The binder covers the N-terminal strand of a YebG family protein from Gammaproteobacteria, along with the adjoining loop and one face of a helix. Structures here are computed, and every verdict on binding comes from a prediction, not a measurement.

Target: MAVEVVYRSSRDLERLFMDKAEADRHDKMLELAEYLADVLQKAVPSLTEQQVEEAGIYMAKNRDVFARAFKSQPDALSELINAPAEPVEKVEATEPDEAPAKPAKAAKAPK

Starting 80-residue minibinder: GAHYYPPGVHTLLRFRIENRRGRRLVWLYDLQVRPGELVTEDGVVYADSLDEFLAAMRRLDVSEADVAAVRAHILRRLAQ

Predicted complex (target, then binder):
Amino acid sequence: MAVEVVYRSSRDLERLFMDKAEADRHDKMLELAEYLADVLQKAVPSLTEQQVEEAGIYMAKNRDVFARAFKSQPDALSELINAPAEPVEKVEATEPDEAPAKPAKAAKAPK
Amino acid sequence: GAHYYPPGVHTLLRFRIENRRGRRLVWLYDLQVRPGELVTEDGVVYADSLDEFLAAMRRLDVSEADVAAVRAHILRRLAQ
């Protein structure tokens, strides 16, 4: 049996990884989230500490989408706007069969 | 006890799961136990069960949070 190594980011003591590259990605995501939270707090001073932390983590978890949007594809953000919440979270919205996948639906606005 | 972990990603534990006589055994190579120092010990923990392995970790003053996390990972590996 091979020797197994358990890795962890010092920024998240509750999550363990068996792959160093995965631990590194998680650690860098959390570092990015910290900087994003600081930037958001400066940009919008009225946000609470909890709000900037949650927003920073959300953006950092989706950094690849944001990177594409910032670089050349602003419509990449529609992937996040139109994404269902975790399948567990929102799947049983009372939207019958006729209101299925609809990016435009996320835009909602007409009313 | 408290174990010190360097900033960023660190090694929490090194171990091996062995299948001897139809039993899975777990043992520990090292833990980082002091600030800025990775302690690599020749002291190998040889345990006939997960409970014995976790008891050895507690004798080395590993925190209960770390023990619980390691337990969860080992149980997932043993179920495979």

The binder's first strand pairs with target E4, V6 and R8 through backbone hydrogen bonds, while binder V9 rests against target Y7, A23, D24 and D27. The binder's second helix adds salt bridges to target R8 and E4. Replacement positions always refer to the binder, and each candidate is compared with the baseline, the best design so far.

## Candidate 1

H to N at position 10 replaces a strand histidine that lies against target R8 and hydrogen bonds to it. The calculation disfavors this. No reliable binding arrangement emerges, perhaps because the smaller asparagine supports R8 less well.

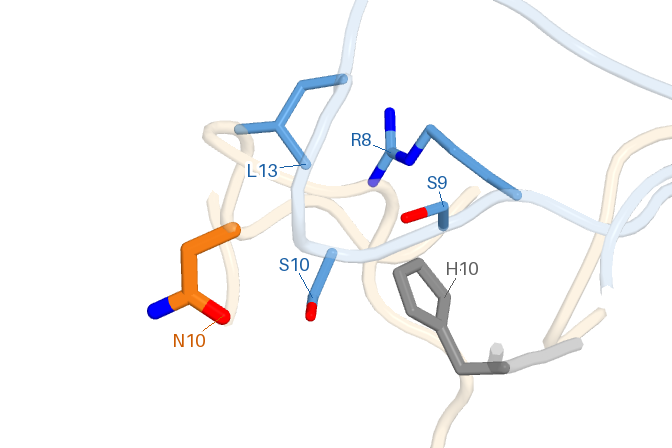
H to N at position 10 near target R8, S9, S10 and L13, with the old side chain gray, the new one orange and the target blue. These views use one predicted model apiece and draw its polar contacts as dashes; the discussion ignores those that don't recur across predictions.

## Candidate 2

Y to L at position 29 changes a second-strand residue with no consistent target contact. It is strongly favored and becomes the baseline.

The leucine makes no lasting contact either, but the binder shifts. Binder Y5, T11 and L12 now meet target S10, Y7 and R8 respectively, while binder H10 keeps only its backbone pairing with R8. The effect is probably indirect: a smaller side chain may let the binder's sheet settle differently along the target strand.

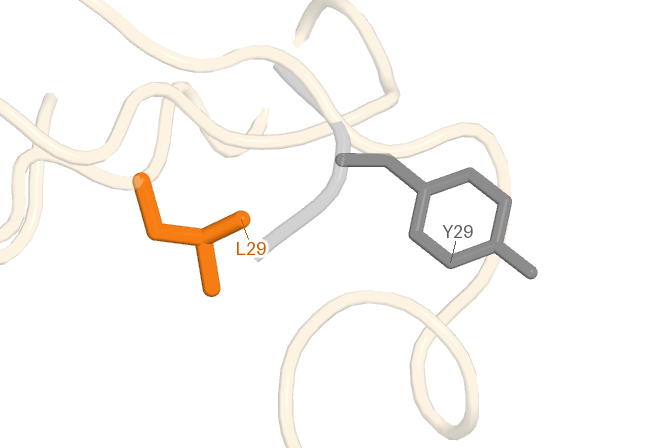
Y to L at position 29, with no target residue close enough to show.

## Candidate 3

This combines H to L at position 10, R to M at position 16 and E to H at position 37. Binder H10 pairs with target R8, binder R16 pairs with target A2 and forms a salt bridge to E4, and binder E37 bridges to target R8.

The calculation strongly disfavors the set. Backbone pairing survives and the leucine and methionine add packing, but both salt bridges vanish and binder Y5 and V9 lose contacts. Lost charge pairing plausibly contributes.

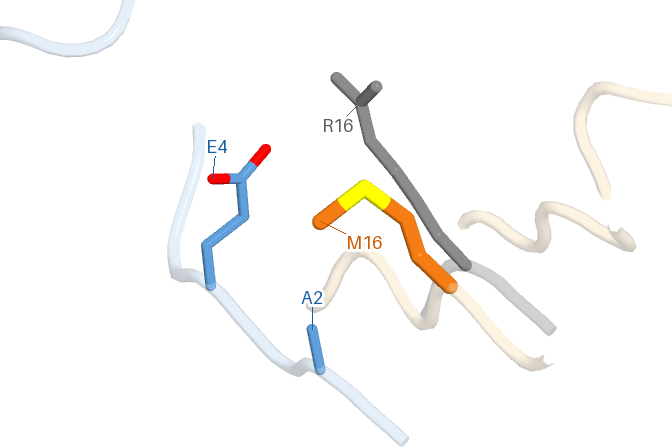
R to M at position 16 beside target A2 and E4.

## Candidate 4

R to T at position 16 replaces only the arginine that reaches target A2 and E4. The calculation has no real preference, so the baseline stays. Threonine keeps the backbone bond to A2 without the salt bridge, which may be dispensable because binder R14 also bridges to E4.

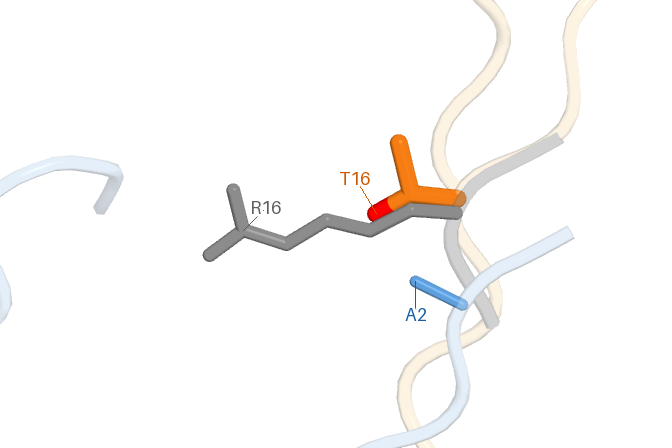
R to T at position 16 beside target A2.

## Candidate 5

F to L at position 15 trims the side chain resting on target V3. The outcome is essentially unchanged. Leucine covers V3 too, suggesting that this nonpolar contact needs no aromatic ring.

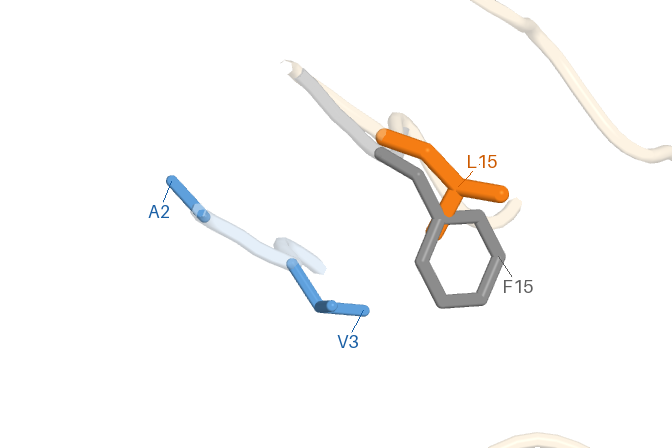
F to L at position 15 near target A2 and V3.

## Candidate 6

R to T at position 16 returns with V to Q at position 33 and V to A at position 70. The arginine contacts target A2 and E4, binder V33 has no regular partner, and binder V70 leans on target M1.

The candidate is neither favored nor disfavored. The A2 backbone bond persists and alanine only grazes M1, so close packing from position 70 appears optional.

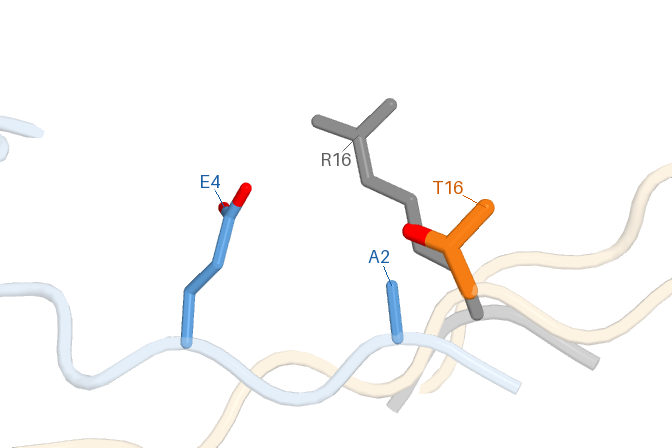
R to T at position 16 with target A2 and E4.

## Candidate 7

P to S at position 6 alters a loop proline that just brushes target S10. The calculation disfavors it heavily, and the binder can no longer be placed with confidence. So slight a contact cannot explain this, but proline may help shape the loop leading into the binding strand.

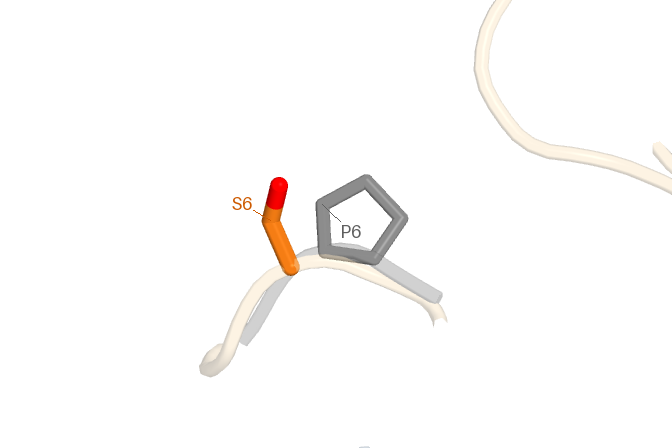
P to S at position 6, with no target residue near enough to draw.

## Candidate 8

Here P to D at position 7 joins R to M at position 16 and V to Q at position 70. On the target, the proline skims S10 and R11, the arginine engages A2 and E4, and the valine meets M1.

This combination is disfavored. Glutamine still reaches target M1, but binder A69 loses it, and position 16 gives up its salt bridge. Losing that bridge was tolerated before, so a looser loop or poorer packing around M1 seems likelier.

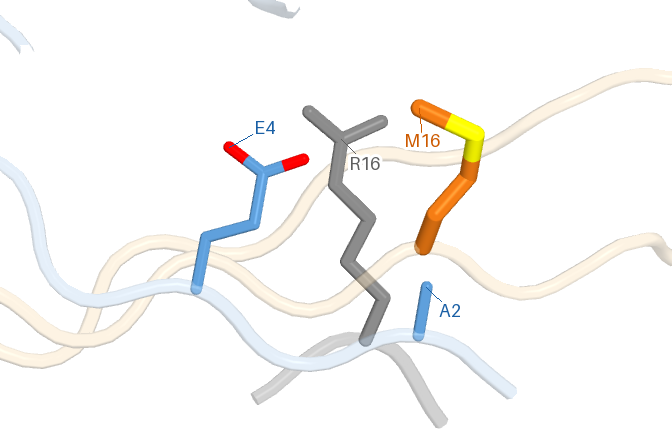
R to M at position 16 near target A2 and E4.

## Candidate 9

A to S at position 69 adds a hydroxyl to a helix residue touching target M1. It comes out level with the baseline. The binder shifts but serine retains the contact, suggesting some tolerance for polarity.

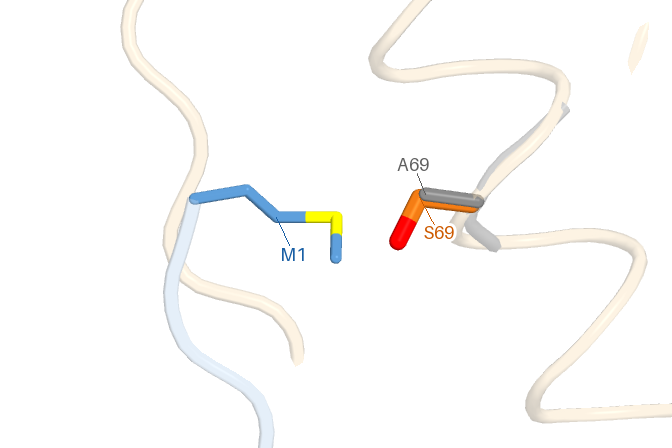
A to S at position 69 beside target M1.

## Candidate 10

The replacements are G to Q at position 8, V to N at position 9 and R to E at position 14. The glycine hydrogen bonds to target S10, the valine sits between target Y7 and the helix, and the arginine contacts target E4 and V6.

They are strongly disfavored, leaving no dependable model of the complex. Glutamate could repel target E4, and asparagine may suit the valine's niche poorly, but the effects cannot be separated.

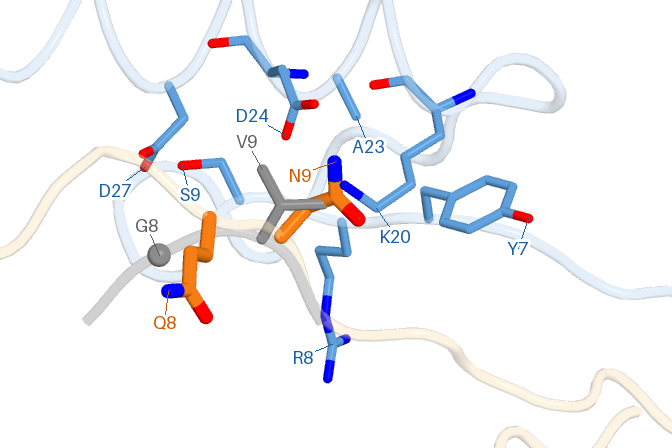
V to N at position 9 and G to Q at position 8 near target Y7, A23, D24 and D27.

## Candidate 11

V to W at position 9 comes with D to F at position 66 and A to I at position 69. The valine occupies its niche by target Y7, the aspartate grazes target M1, and the alanine rests against M1.

The calculation disfavors this by a wide margin and finds no convincing placement. All three side chains grow, so crowding is a reasonable guess.

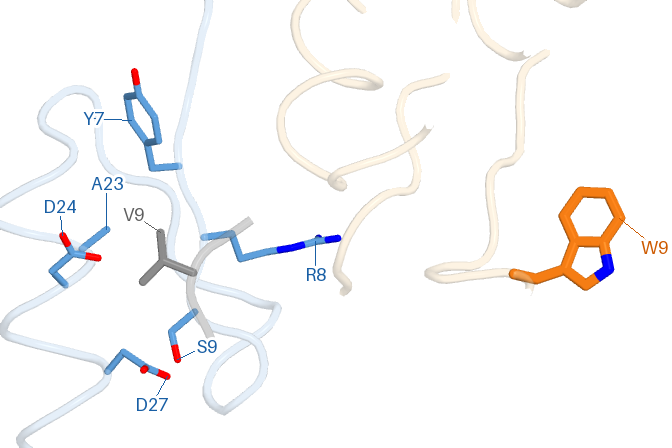
V to W at position 9 near target Y7, A23, D24 and D27.

## Candidate 12

R to T at position 16 now accompanies W to F at position 27 and D to N at position 30. Only the arginine has regular target contacts, with A2 and E4.

Favored by the calculation, all three enter the baseline. Threonine keeps the A2 backbone bond, phenylalanine has no stable target partner, and asparagine lightly touches target R8. The threonine alone was neutral, and these contacts do not explain the gain.

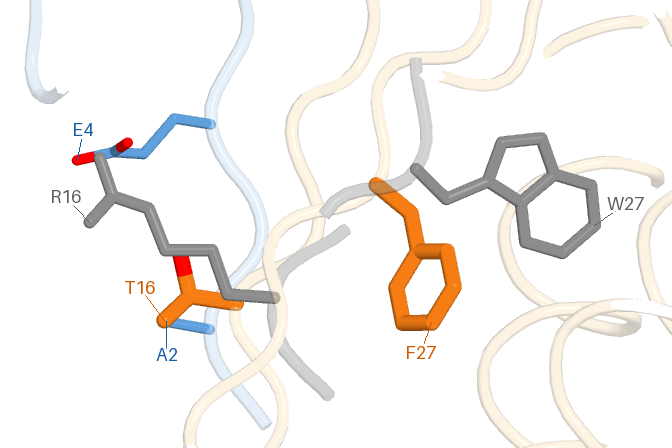
R to T at position 16 and W to F at position 27, with target A2 and E4.

## Candidate 13

A to E at position 69 puts a charge where alanine meets target M1. The calculation is indifferent. Glutamate maintains the contact, possibly through its methylene groups.

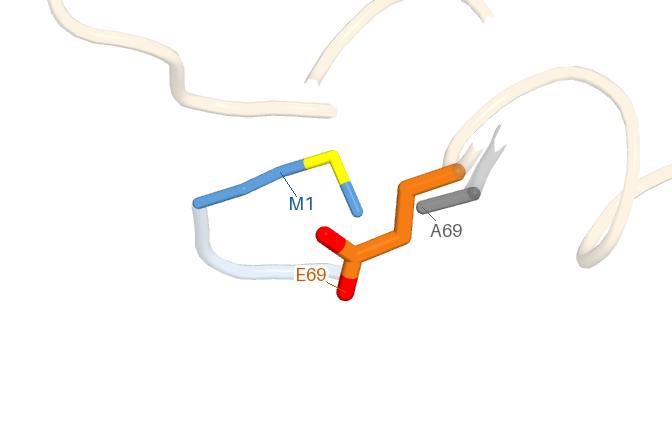
A to E at position 69 beside target M1.

## Candidate 14

This joins G to K at position 8, V to Y at position 9 and L to F at position 12. The glycine bonds to target S10, the valine fills the niche by target Y7, and the leucine pairs with target V6 while lying against R8.

The result is strongly disfavored. Lysine gains a salt bridge to target E31 but approaches the positive R11, tyrosine trades target D27 for K20, and phenylalanine keeps leucine's contacts. Binder Y5 loses its hold on the target. Repulsion and bulk near the loop may outweigh the added bridge.

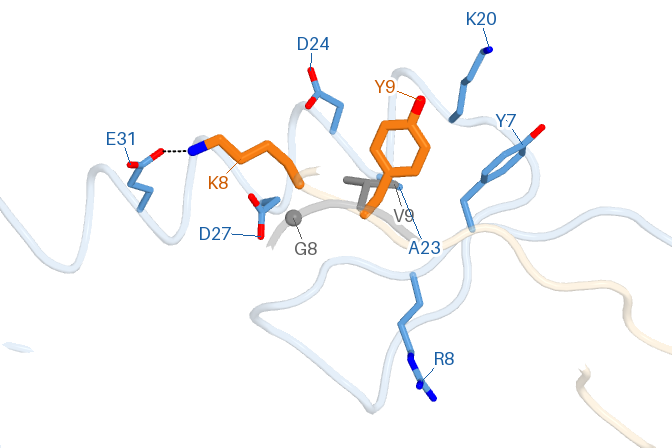
V to Y at position 9 and G to K at position 8 near target Y7, K20, D27 and E31.

## Candidate 15

F to W at position 27 and N to D at position 30 restore the starting residues, alongside L to E at position 60. Only the asparagine reaches the target, brushing R8.

Neither version is favored, so the baseline stands. Aspartate brushes R8 likewise, and binder L12 picks up target Y7. The source of candidate 12's advantage remains unclear.

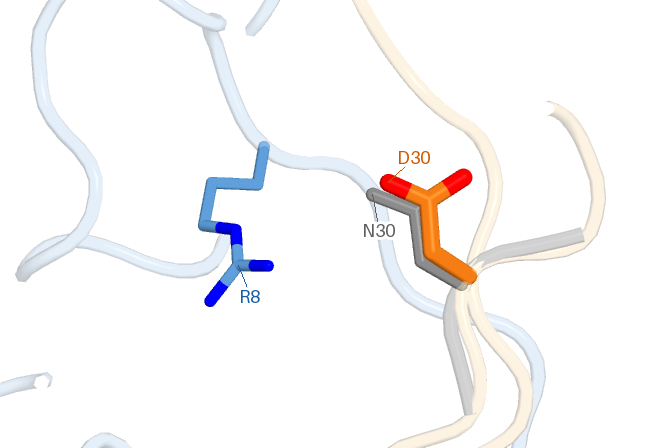
N to D at position 30 near target R8.

## Candidate 16

R to P at position 24 is combined with Q to D at position 32 and V to A at position 70. The first two lack consistent target contacts, while the valine rests on target M1.

The calculation favors the set, and all three carry forward. Alanine only skims M1, the other two still lack target partners, and binder Y5 loses contacts with target R8 and L13. With no contacts gained, an effect on the binder's own fold is possible.

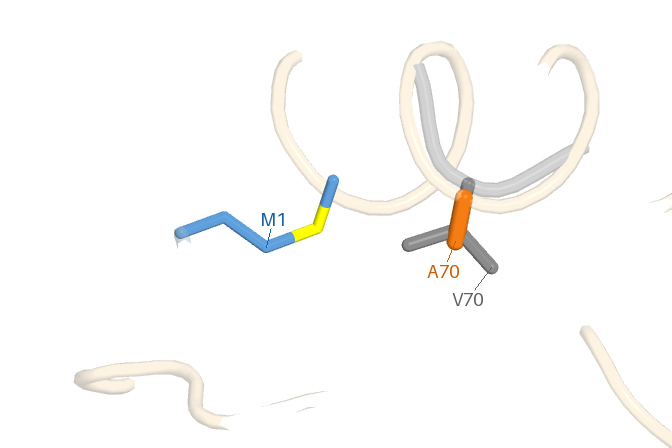
V to A at position 70 beside target M1.

## Candidate 17

Next are Y to G at position 5, R to Q at position 14 and L to Y at position 28. On the target, the old tyrosine grazes R8, S10 and L13, the arginine engages E4 and V6, and the leucine touches L16.

This candidate is disfavored. The binder shifts, glycine loses touch with the target, and the new tyrosine reaches target V6 as well as L16. Glutamine keeps the backbone pairing but not the E4 salt bridge, which may matter with binder R16 already gone.

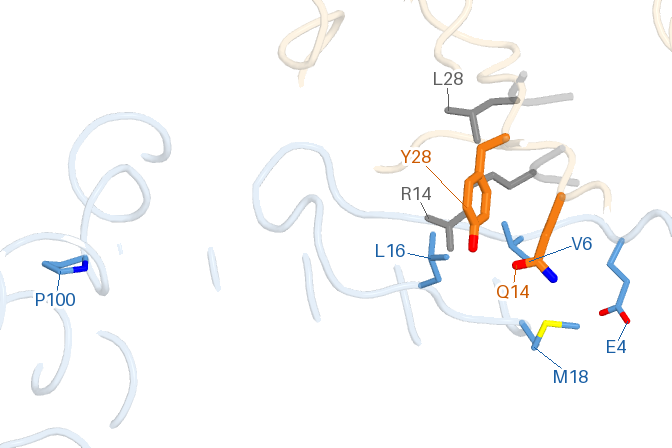
R to Q at position 14 and L to Y at position 28 near target E4, V6 and L16.

## Candidate 18

P to A at position 6, T to V at position 11 and F to H at position 15 alter a faint contact with target S10 and firmer ones with Y7 and V3, respectively.

The calculation disfavors them. All three contacts persist, offering no explanation, though a more flexible loop or a polar ring against target V3 could be responsible.

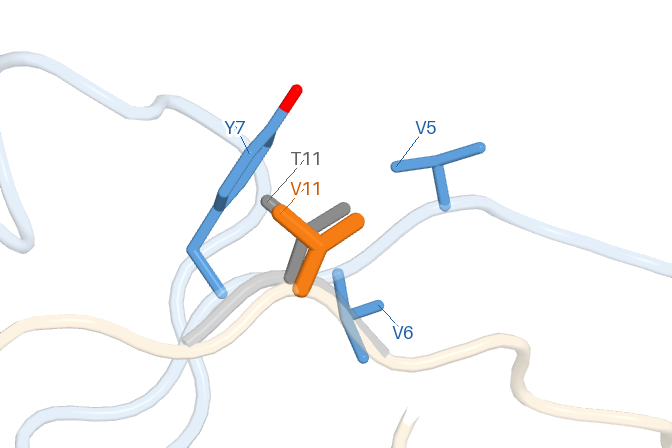
T to V at position 11 near target V5, V6 and Y7.

## Candidate 19

D to L at position 66 replaces a helix aspartate lying against target M1. Leucine is disfavored by the calculation. It scarcely reaches M1, and binder A69 loses that contact too, suggesting that fit matters more here than hydrophobicity.

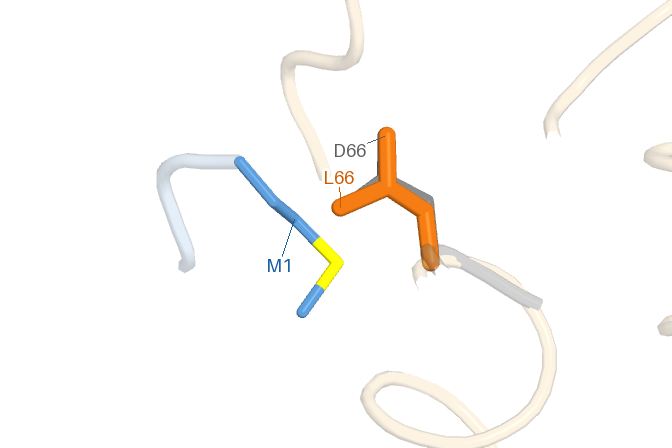
D to L at position 66 beside target M1.

## What the predictions favor

The best design is candidate 16, strongly favored over the start and with a confidently predicted interface. It carries the replacements from candidates 2, 12 and 16.

Final sequence: GAHYYPPGVHTLLRFTIENRRGRPLVFLLNLDVRPGELVTEDGVVYADSLDEFLAAMRRLDVSEADVAAARAHILRRLAQ

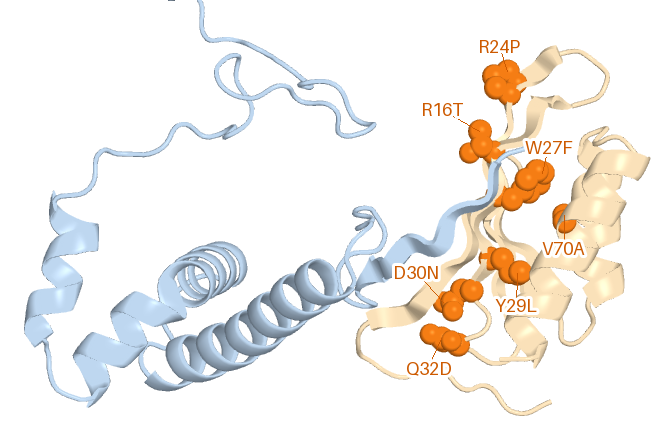
The final complex, with the target pale blue, the binder pale orange and side chains that differ from the start as orange spheres.

The predictions favor backbone pairing from binder positions 8, 10, 12, 14 and 16 to target S10, R8, V6, E4 and A2. Leading into that strand, they prefer binder P6, and apparently G8 and a compact V9. Binder R14 and E37 complement target E4 and R8, although both were replaced only in combinations. Position 16 needs no charge.

For packing, binder T11 meets target Y7, binder L12 and L28 meet target R8 and L16, and either phenylalanine or leucine at position 15 covers target V3. Around target M1, aspartate is preferred to leucine at position 66, while position 69 accepts alanine, serine or glutamate. Leucine at position 29 gives the largest predicted gain without a steady target contact.

Avoid serine at position 6 and, on the less certain evidence of combined replacements, bulky residues at positions 8 and 9 or loss of the charges at positions 14 and 37.